Client: What is the target, and where does the binder sit?

Consultant: It is a bacterial anti-sigma factor antagonist. The binder, an antibody Fv, sits on a glutamate-rich helix and the loops and strand nearby. All structures and outcomes here come from computation, not from measurement.

Client: These are the sequences, numbered sequentially along each chain, with HC for the heavy chain and LC for the light.

Target: MALTVNIENKGKEAFITLAGQLDSAAAPSFRDAVDQVFAQPEKPEKLIIIMNDLEYMASAGLRCLVFAKQKAGATVPIVLSGVTEEVYETIEMTGFHHSVEIVENYASNA

Starting Fv: VH: QVQLVQSGAEVKKPGSSVKVSCKASGYTFTNSRAHWVRQAPGQGLEWMGWIIPRNGKTQYNEKFKGRVTITADKSTSTAYMELSSLRSEDTAVYYCARFFRQVGYWGQGTTVTVSS VL: DIQMTQSPSSLSASVGDRVTITCKASQNILFRLAWYQQKPGKAPKSLISSATNLDSGVPSRFSGSGSGTDFTLTISSLQPEDFATYFCQQSFTGLYTFGQGTKVEIK

Predicted starting complex, target first:
Amino acid sequence: MALTVNIENKGKEAFITLAGQLDSAAAPSFRDAVDQVFAQPEKPEKLIIIMNDLEYMASAGLRCLVFAKQKAGATVPIVLSGVTEEVYETIEMTGFHHSVEIVENYASNA
Amino acid sequence: QVQLVQSGAEVKKPGSSVKVSCKASGYTFTNSRAHWVRQAPGQGLEWMGWIIPRNGKTQYNEKFKGRVTITADKSTSTAYMELSSLRSEDTAVYYCARFFRQVGYWGQGTTVTVSS
Amino acid sequence: DIQMTQSPSSLSASVGDRVTITCKASQNILFRLAWYQQKPGKAPKSLISSATNLDSGVPSRFSGSGSGTDFTLTISSLQPEDFATYFCQQSFTGLYTFGQGTKVEIK
Repeated sequence: MALTVNIENKGKEAFITLAGQLDSAAAPSFRDAVDQVFAQPEKPEKLIIIMNDLEYMASAGLRCLVFAKQKAGATVPIVLSGVTEEVYETIEMTGFHHSVEIVENYASNA
Repeated sequence: QVQLVQSGAEVKKPGSSVKVSCKASGYTFTNSRAHWVRQAPGQGLEWMGWIIPRNGKTQYNEKFKGRVTITADKSTSTAYMELSSLRSEDTAVYYCARFFRQVGYWGQGTTVTVSS
Repeated sequence: DIQMTQSPSSLSASVGDRVTITCKASQNILFRLAWYQQKPGKAPKSLISSATNLDSGVPSRFSGSGSGTDFTLTISSLQPEDFATYFCQQSFTGLYTFGQGTKVEIK
């Protein structure tokens, strides 16, 4: 399945939804979404990346996550929600799982 | 909270088969492997295999190759383990498990007794 | 197949003792090692993940160390509730193997 990338703001939280396969060819789409989020007039208070339907992530996709962390800096936490075990193993291999929060299902305050 | 609830104890004769169920709740069933692990009386833990519920991919311990079949029903969030050609040494407690970030979440165990 | 060898297979200790259990992998498994505690008639309980990470709710007297092929579980001051069997588990490359277990008994 080709990668789909959607951006949505919910209050002061930014959401990027990834679905399909994040290979080297698809990585620019994800990077562009990260750029769009941080090009907004105000930084979000939190970036949430929804990964429930992300089946695969190549090293290029992991570099995009690192890029997102660099853009977020110390002031914008990154949450990965619904990470499949396979994608988690890719993230864990480099130690990047220490740089983000990983949750089963992200829930905003109602 | 993560819960894995297994089917009840079974008594079986040698040469027959057993199928144990494991109903999962409290997490996205399709995002984690479902594992089966057994423990014979007084013995250690023995990994039998896993399934990826999303696509049905399996991996088995070679010791059980040809006798174990692991399946999953996404619509009911239930994993199954079937062990065929039962022998007395298959008498054990059978656990289903989820190993999320190397943290184990275990079912309550299902005792299978194989006796003549 | 990756073999996991625990030492010792059993030990006797008193409350307050420092207990050390080792686990050796037949090949490099990086940090993909977990420790479990099991009491009779119960399912195993997670203690340590990723070789060194203390799992939620586990007392701080438990610690894990090591990487690669040699791993250690340490209980700094043994308590009455710690008399149990302990297992290491590797998860490298999608294959899962347990050590044979270490039974910790009251002296």

What holds them together?

Consultant: Much of it is charge pairing. HC R33 forms salt bridges with target E85, E86 and E89, HC R98 with target E104, and LC R32 with target E92. Each step is compared with the parent, meaning the best design so far.

Client: True or false: HC G26Q changes predicted binding very little.

Consultant: True. This CDR-H1 position makes no steady contact with the target as either glycine or glutamine, so the added amide has no partner there. The parent stays.

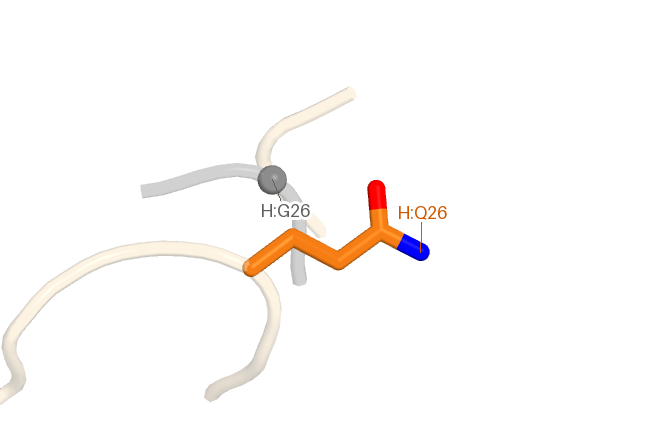
HC G26Q, with no target residue close enough to draw; in the close-ups, old side chains are gray, new ones orange and target residues blue. Throughout, dashed lines are the polar contacts of just the one model drawn; the text goes by what most predictions agree on, which may be fewer bonds.

Client: Is the LC S50H variant a weaker or stronger partner?

Consultant: Apparently neither, in the model. The serine in CDR-L2 only grazes target E92, whereas histidine lies against it and forms a hydrogen bond. HC I52 also gains contact with target E86. The contacts don't explain why this brings no benefit, and the replacement is not kept.

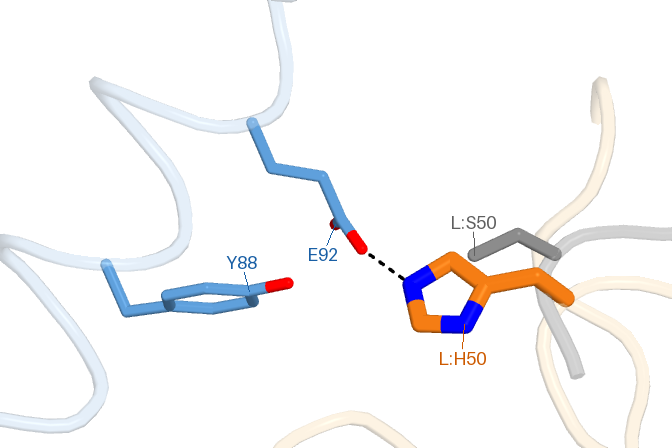
LC S50H with target Y88 and E92.

Client: I need a binder at least as good as the parent. Does HC N31H clear that bar?

Consultant: Yes, and it is predicted to surpass it. The asparagine in CDR-H1 hydrogen-bonds to the backbone of target G82 and rests against T84. Histidine bonds to the backbone of target N52 instead and fits against N52, G82 and T84, keeping the main-chain bond to E85.

The ring seems to cover these loops more fully while still offering a polar group. That apparently outweighs losing the HC R33 salt bridge to target E86 and the HC R54 bond to target N52. This becomes the parent.

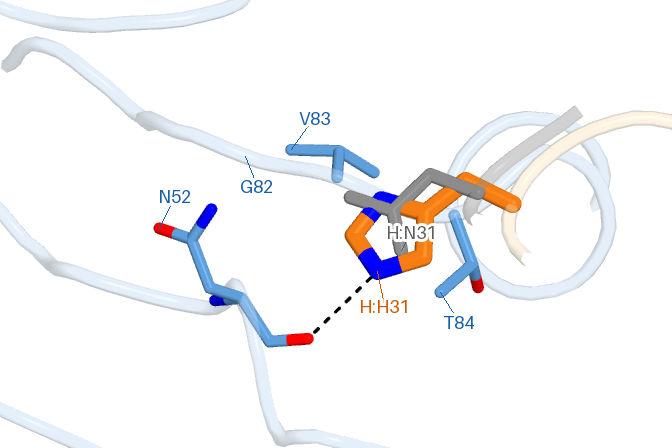
HC N31H with target N52, G82, V83 and T84.

Client: True or false: LC F31M makes little difference to modelled binding.

Consultant: True. The phenylalanine in CDR-L1 leans on target E92, while methionine makes no lasting contact. The ring's contribution therefore looks small. The parent is unchanged.

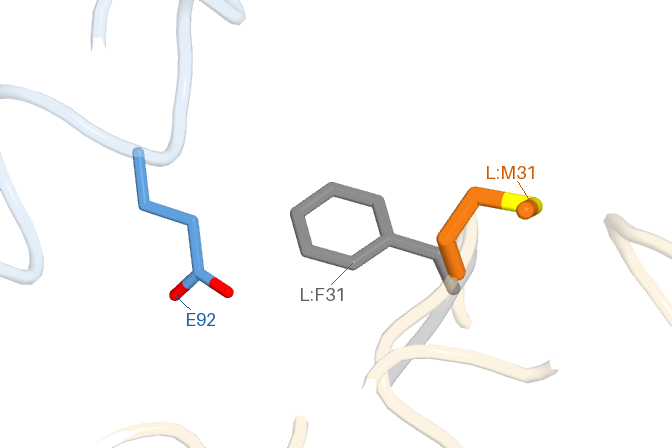
LC F31M with target E92.

Client: Does HC S32H make a weaker or stronger partner?

Consultant: Neither, by prediction. The serine in CDR-H1 just brushes target E85, and histidine brushes E85 and E104 without engaging either. HC F100 gains contact with target Y88, but the overall result is level, so serine stays.

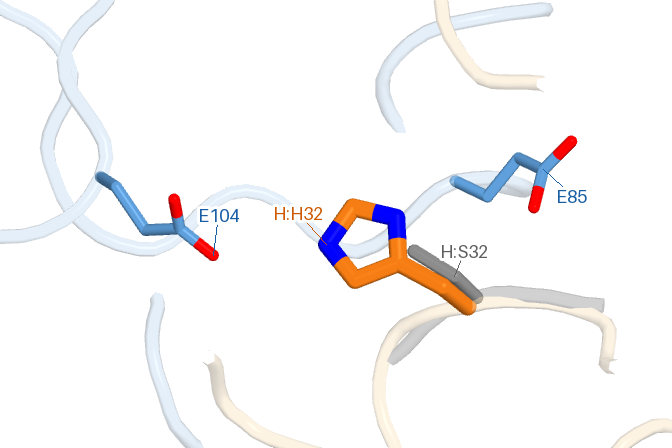
HC S32H with target E85 and E104.

Client: Is LC F31H at least as good as the parent?

Consultant: Yes, it is expected to match it. Like methionine, histidine gives up the phenylalanine's contact with target E92, and HC R101 also loses contact with target I102. This light-chain position appears tolerant, but with no gain the parent stands.

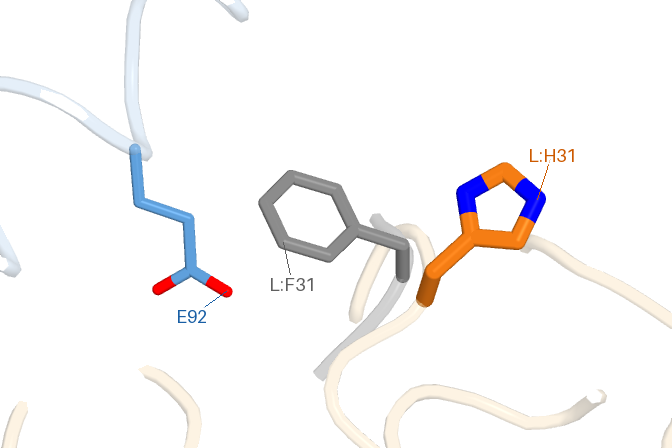
LC F31H with target E92.

Client: True or false: HC H31V has little effect on binding.

Consultant: False; predicted binding deteriorates. Valine keeps the main-chain bond to target E85, which needs no particular side chain. It loses histidine's hydrogen bond to target N52 and its fit against N52, G82 and T84. A short, branched hydrocarbon cannot supply that bond and probably lacks the reach. Histidine stays.

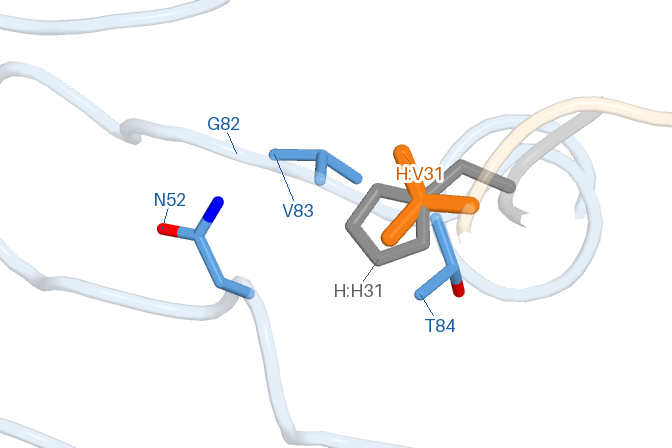
HC H31V with target N52, G82, V83 and T84.

Client: Is the HC S32A variant weaker or stronger?

Consultant: Stronger, the model suggests. Alanine, like serine, only skims target E85, but HC F100 now settles against target T84 and Y88. Dropping the hydroxyl may let the neighbouring loops seat better. That is tentative, since histidine here also brought the Y88 contact without any benefit. Alanine is carried forward.

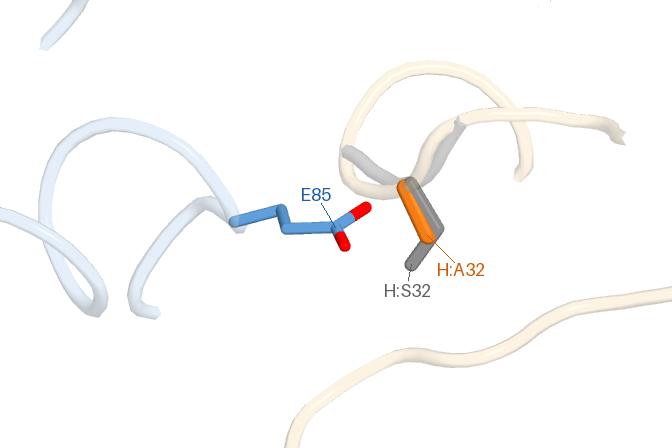
HC S32A with target E85.

Client: Does HC R101Y meet the standard of this parent?

Consultant: Yes, it is predicted to equal it. The arginine in CDR-H3 lies against target Y88 and I102 and hydrogen-bonds to the I102 backbone. Tyrosine bonds to the backbone of target V83 instead and contacts V83, V103 and E104.

HC R98 gains a salt bridge to target E104. Meanwhile HC T28 loses its backbone bond to E104, HC H31 its contact with target G82, and HC Q102 its bond to target E92. Gains and losses seem to cancel, and arginine stays.

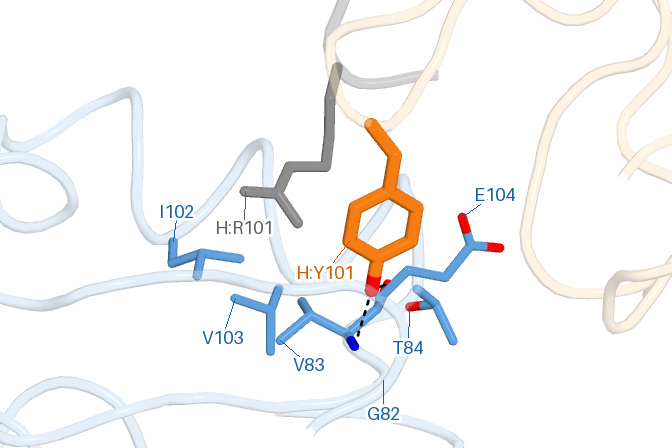
HC R101Y, the old binder overlaid on the new pose, with target G82, V83, T84, I102, V103 and E104.

Client: True or false: HC F100Y leaves binding much as it is.

Consultant: False; computed binding improves. The phenylalanine in CDR-H3 rests against target T84, E85 and Y88. Tyrosine keeps the E85 contact and gains a hydrogen bond to the backbone of target V83. HC R98 also picks up the salt bridge to target E104, while HC T28 loses its bond there.

The added hydroxyl probably anchors the ring to the target's main chain, which seems worth more than the contacts surrendered. This is the new parent.

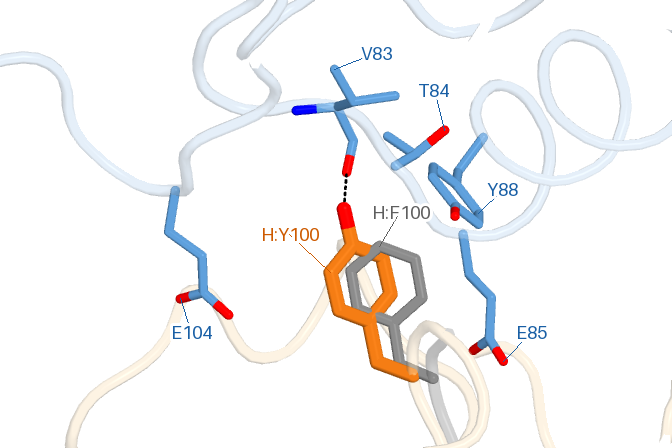
HC F100Y with target V83, T84, E85, Y88 and E104.

Client: Is HC Y100I a weaker or stronger partner?

Consultant: Much weaker, by prediction. Isoleucine loses the tyrosine's bond to target V83 and its contact with E85, and only grazes E104. HC R98 loses its salt bridge to target E104, HC R101 its bond to target I102, and HC I52 its contact with target E86.

HC R101 now pairs with E104 and LC S50 bonds to target E92, but these evidently don't compensate. Hydrophobic bulk alone seems insufficient, and tyrosine stays.

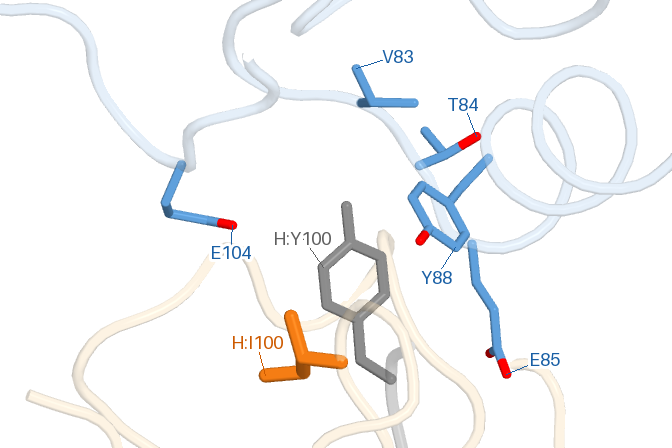
HC Y100I with target V83, T84, E85, Y88 and E104.

Client: Does HC H31D clear the bar set by the parent?

Consultant: No, it is predicted to fall far short. Histidine nestles against target N52, G82 and T84, but with aspartate the model finds no reliable placement for the binder, so new contacts can't be described. Plausibly, a negative charge is unwelcome beside backbone carbonyls and an acidic helix. The parent is retained.

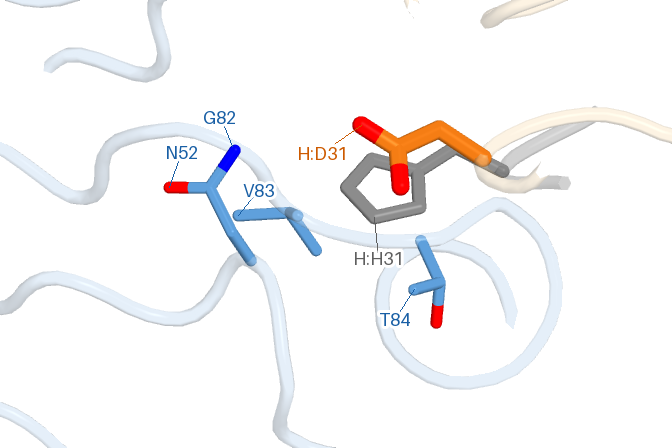
HC H31D with target N52, G82, V83 and T84.

Client: True or false: HC I52E hardly alters binding.

Consultant: False; modelled binding deteriorates sharply. The isoleucine in CDR-H2 sits against target E86, so glutamate puts one negative charge beside another. HC R33 also loses its salt bridge to E86, although HC Y100 gains contact with target E104. Repulsion is the likely cause, and isoleucine stays.

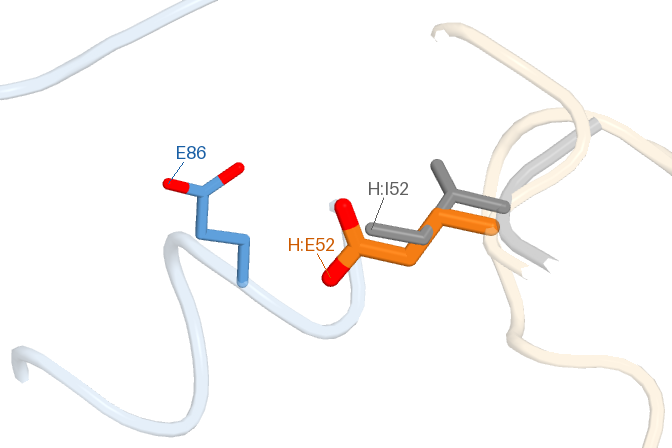
HC I52E with target E86.

Client: Is the HC Y100L variant weaker or stronger than the parent?

Consultant: Far weaker, it appears from the prediction. Leucine holds no steady target contact, giving up tyrosine's hold on V83 and E85, and the HC R98 salt bridge to target E104 goes too. With isoleucine also faring badly, this position seems to need the reach and flat face of an aromatic ring. Tyrosine remains.

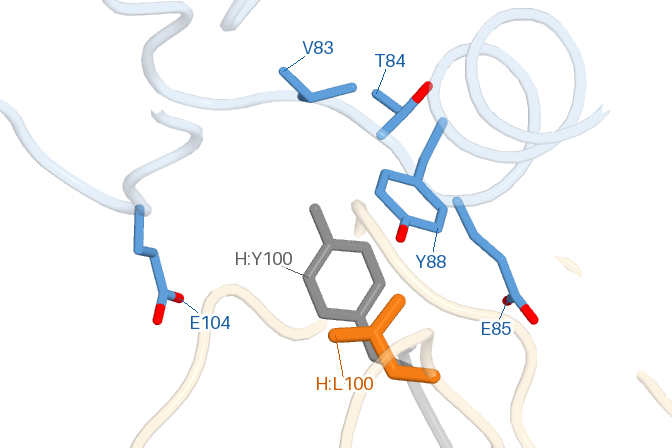
HC Y100L with target V83, T84, E85, Y88 and E104.

Client: Is HC R101H as good as the parent or better?

Consultant: No, it is expected to be far worse. Histidine still lies against target Y88 and I102, but lacks arginine's hydrogen bond to the I102 backbone. HC R33 loses its salt bridge to target E86 as well.

Charge alone is an unlikely explanation, because neutral tyrosine held level in an earlier parent. Arginine and tyrosine both bond to the target's main chain, which histidine may be too short to do. Arginine is kept.

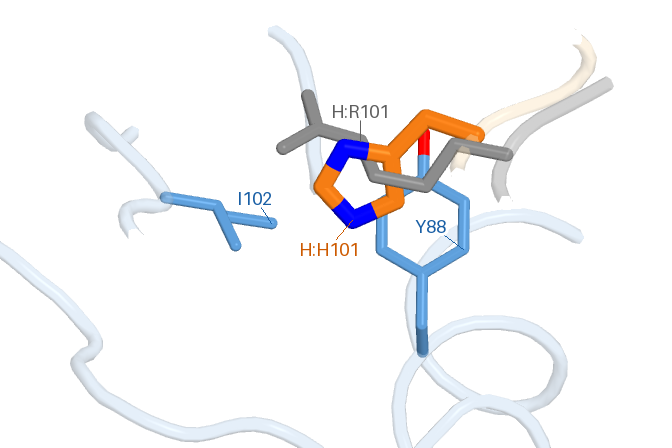
HC R101H with target Y88 and I102.

Client: True or false: HC F99Y changes binding very little.

Consultant: False; predicted binding falls steeply. Either ring at this CDR-H3 position makes only glancing contact with target E85. With tyrosine, however, HC R33 loses its backbone hydrogen bond and close fit to E85. HC R101 gains a backbone bond to E85 and HC Y100 meets target E104, apparently to little avail.

The hydroxyl may disturb how the loops sit around E85, though the residue's own contacts don't show how. Phenylalanine stays.

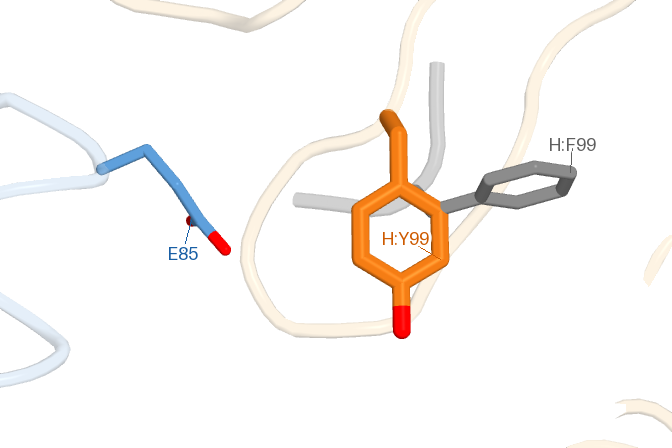
HC F99Y with target E85.

Client: Which design is best overall?

Consultant: The one combining HC N31H, S32A and F100Y. It is predicted to bind far better than the starting Fv, and its interface is modelled with confidence.

Final Fv: VH: QVQLVQSGAEVKKPGSSVKVSCKASGYTFTHARAHWVRQAPGQGLEWMGWIIPRNGKTQYNEKFKGRVTITADKSTSTAYMELSSLRSEDTAVYYCARFYRQVGYWGQGTTVTVSS VL: DIQMTQSPSSLSASVGDRVTITCKASQNILFRLAWYQQKPGKAPKSLISSATNLDSGVPSRFSGSGSGTDFTLTISSLQPEDFATYFCQQSFTGLYTFGQGTKVEIK

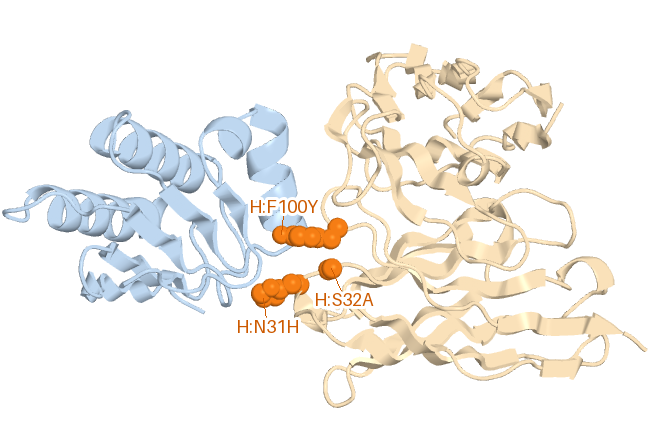
The whole final complex, with the target pale blue, the binder pale orange and side chains that differ from the start as orange spheres.

Client: So what does this target want from a binder?

Consultant: The predictions favor positive charges facing its glutamates: HC R33 for target E85, E86 and E89, HC R98 for E104, and LC R32 for E89 and E92. HC Q102 adds a hydrogen bond to E92. None of these is replaced in any step, so their importance is inferred from contacts.

They also favor side chains that combine close fit with a hydrogen bond to the target's backbone: histidine at HC 31 for target N52, tyrosine at HC 100 for V83, and arginine at HC 101 for I102, with tyrosine a possible alternative there. Alongside these, they prefer alanine at HC 32, isoleucine at HC 52 and phenylalanine at HC 99. HC 26, LC 31 and LC 50 seem indifferent to the replacements tried.

They argue against acids at HC 31 or 52, branched aliphatic side chains at HC 31 or 100, histidine at HC 101 and tyrosine at HC 99. An added hydroxyl is favored where it finds a partner on the target, as at HC 100, and can be costly just one position away.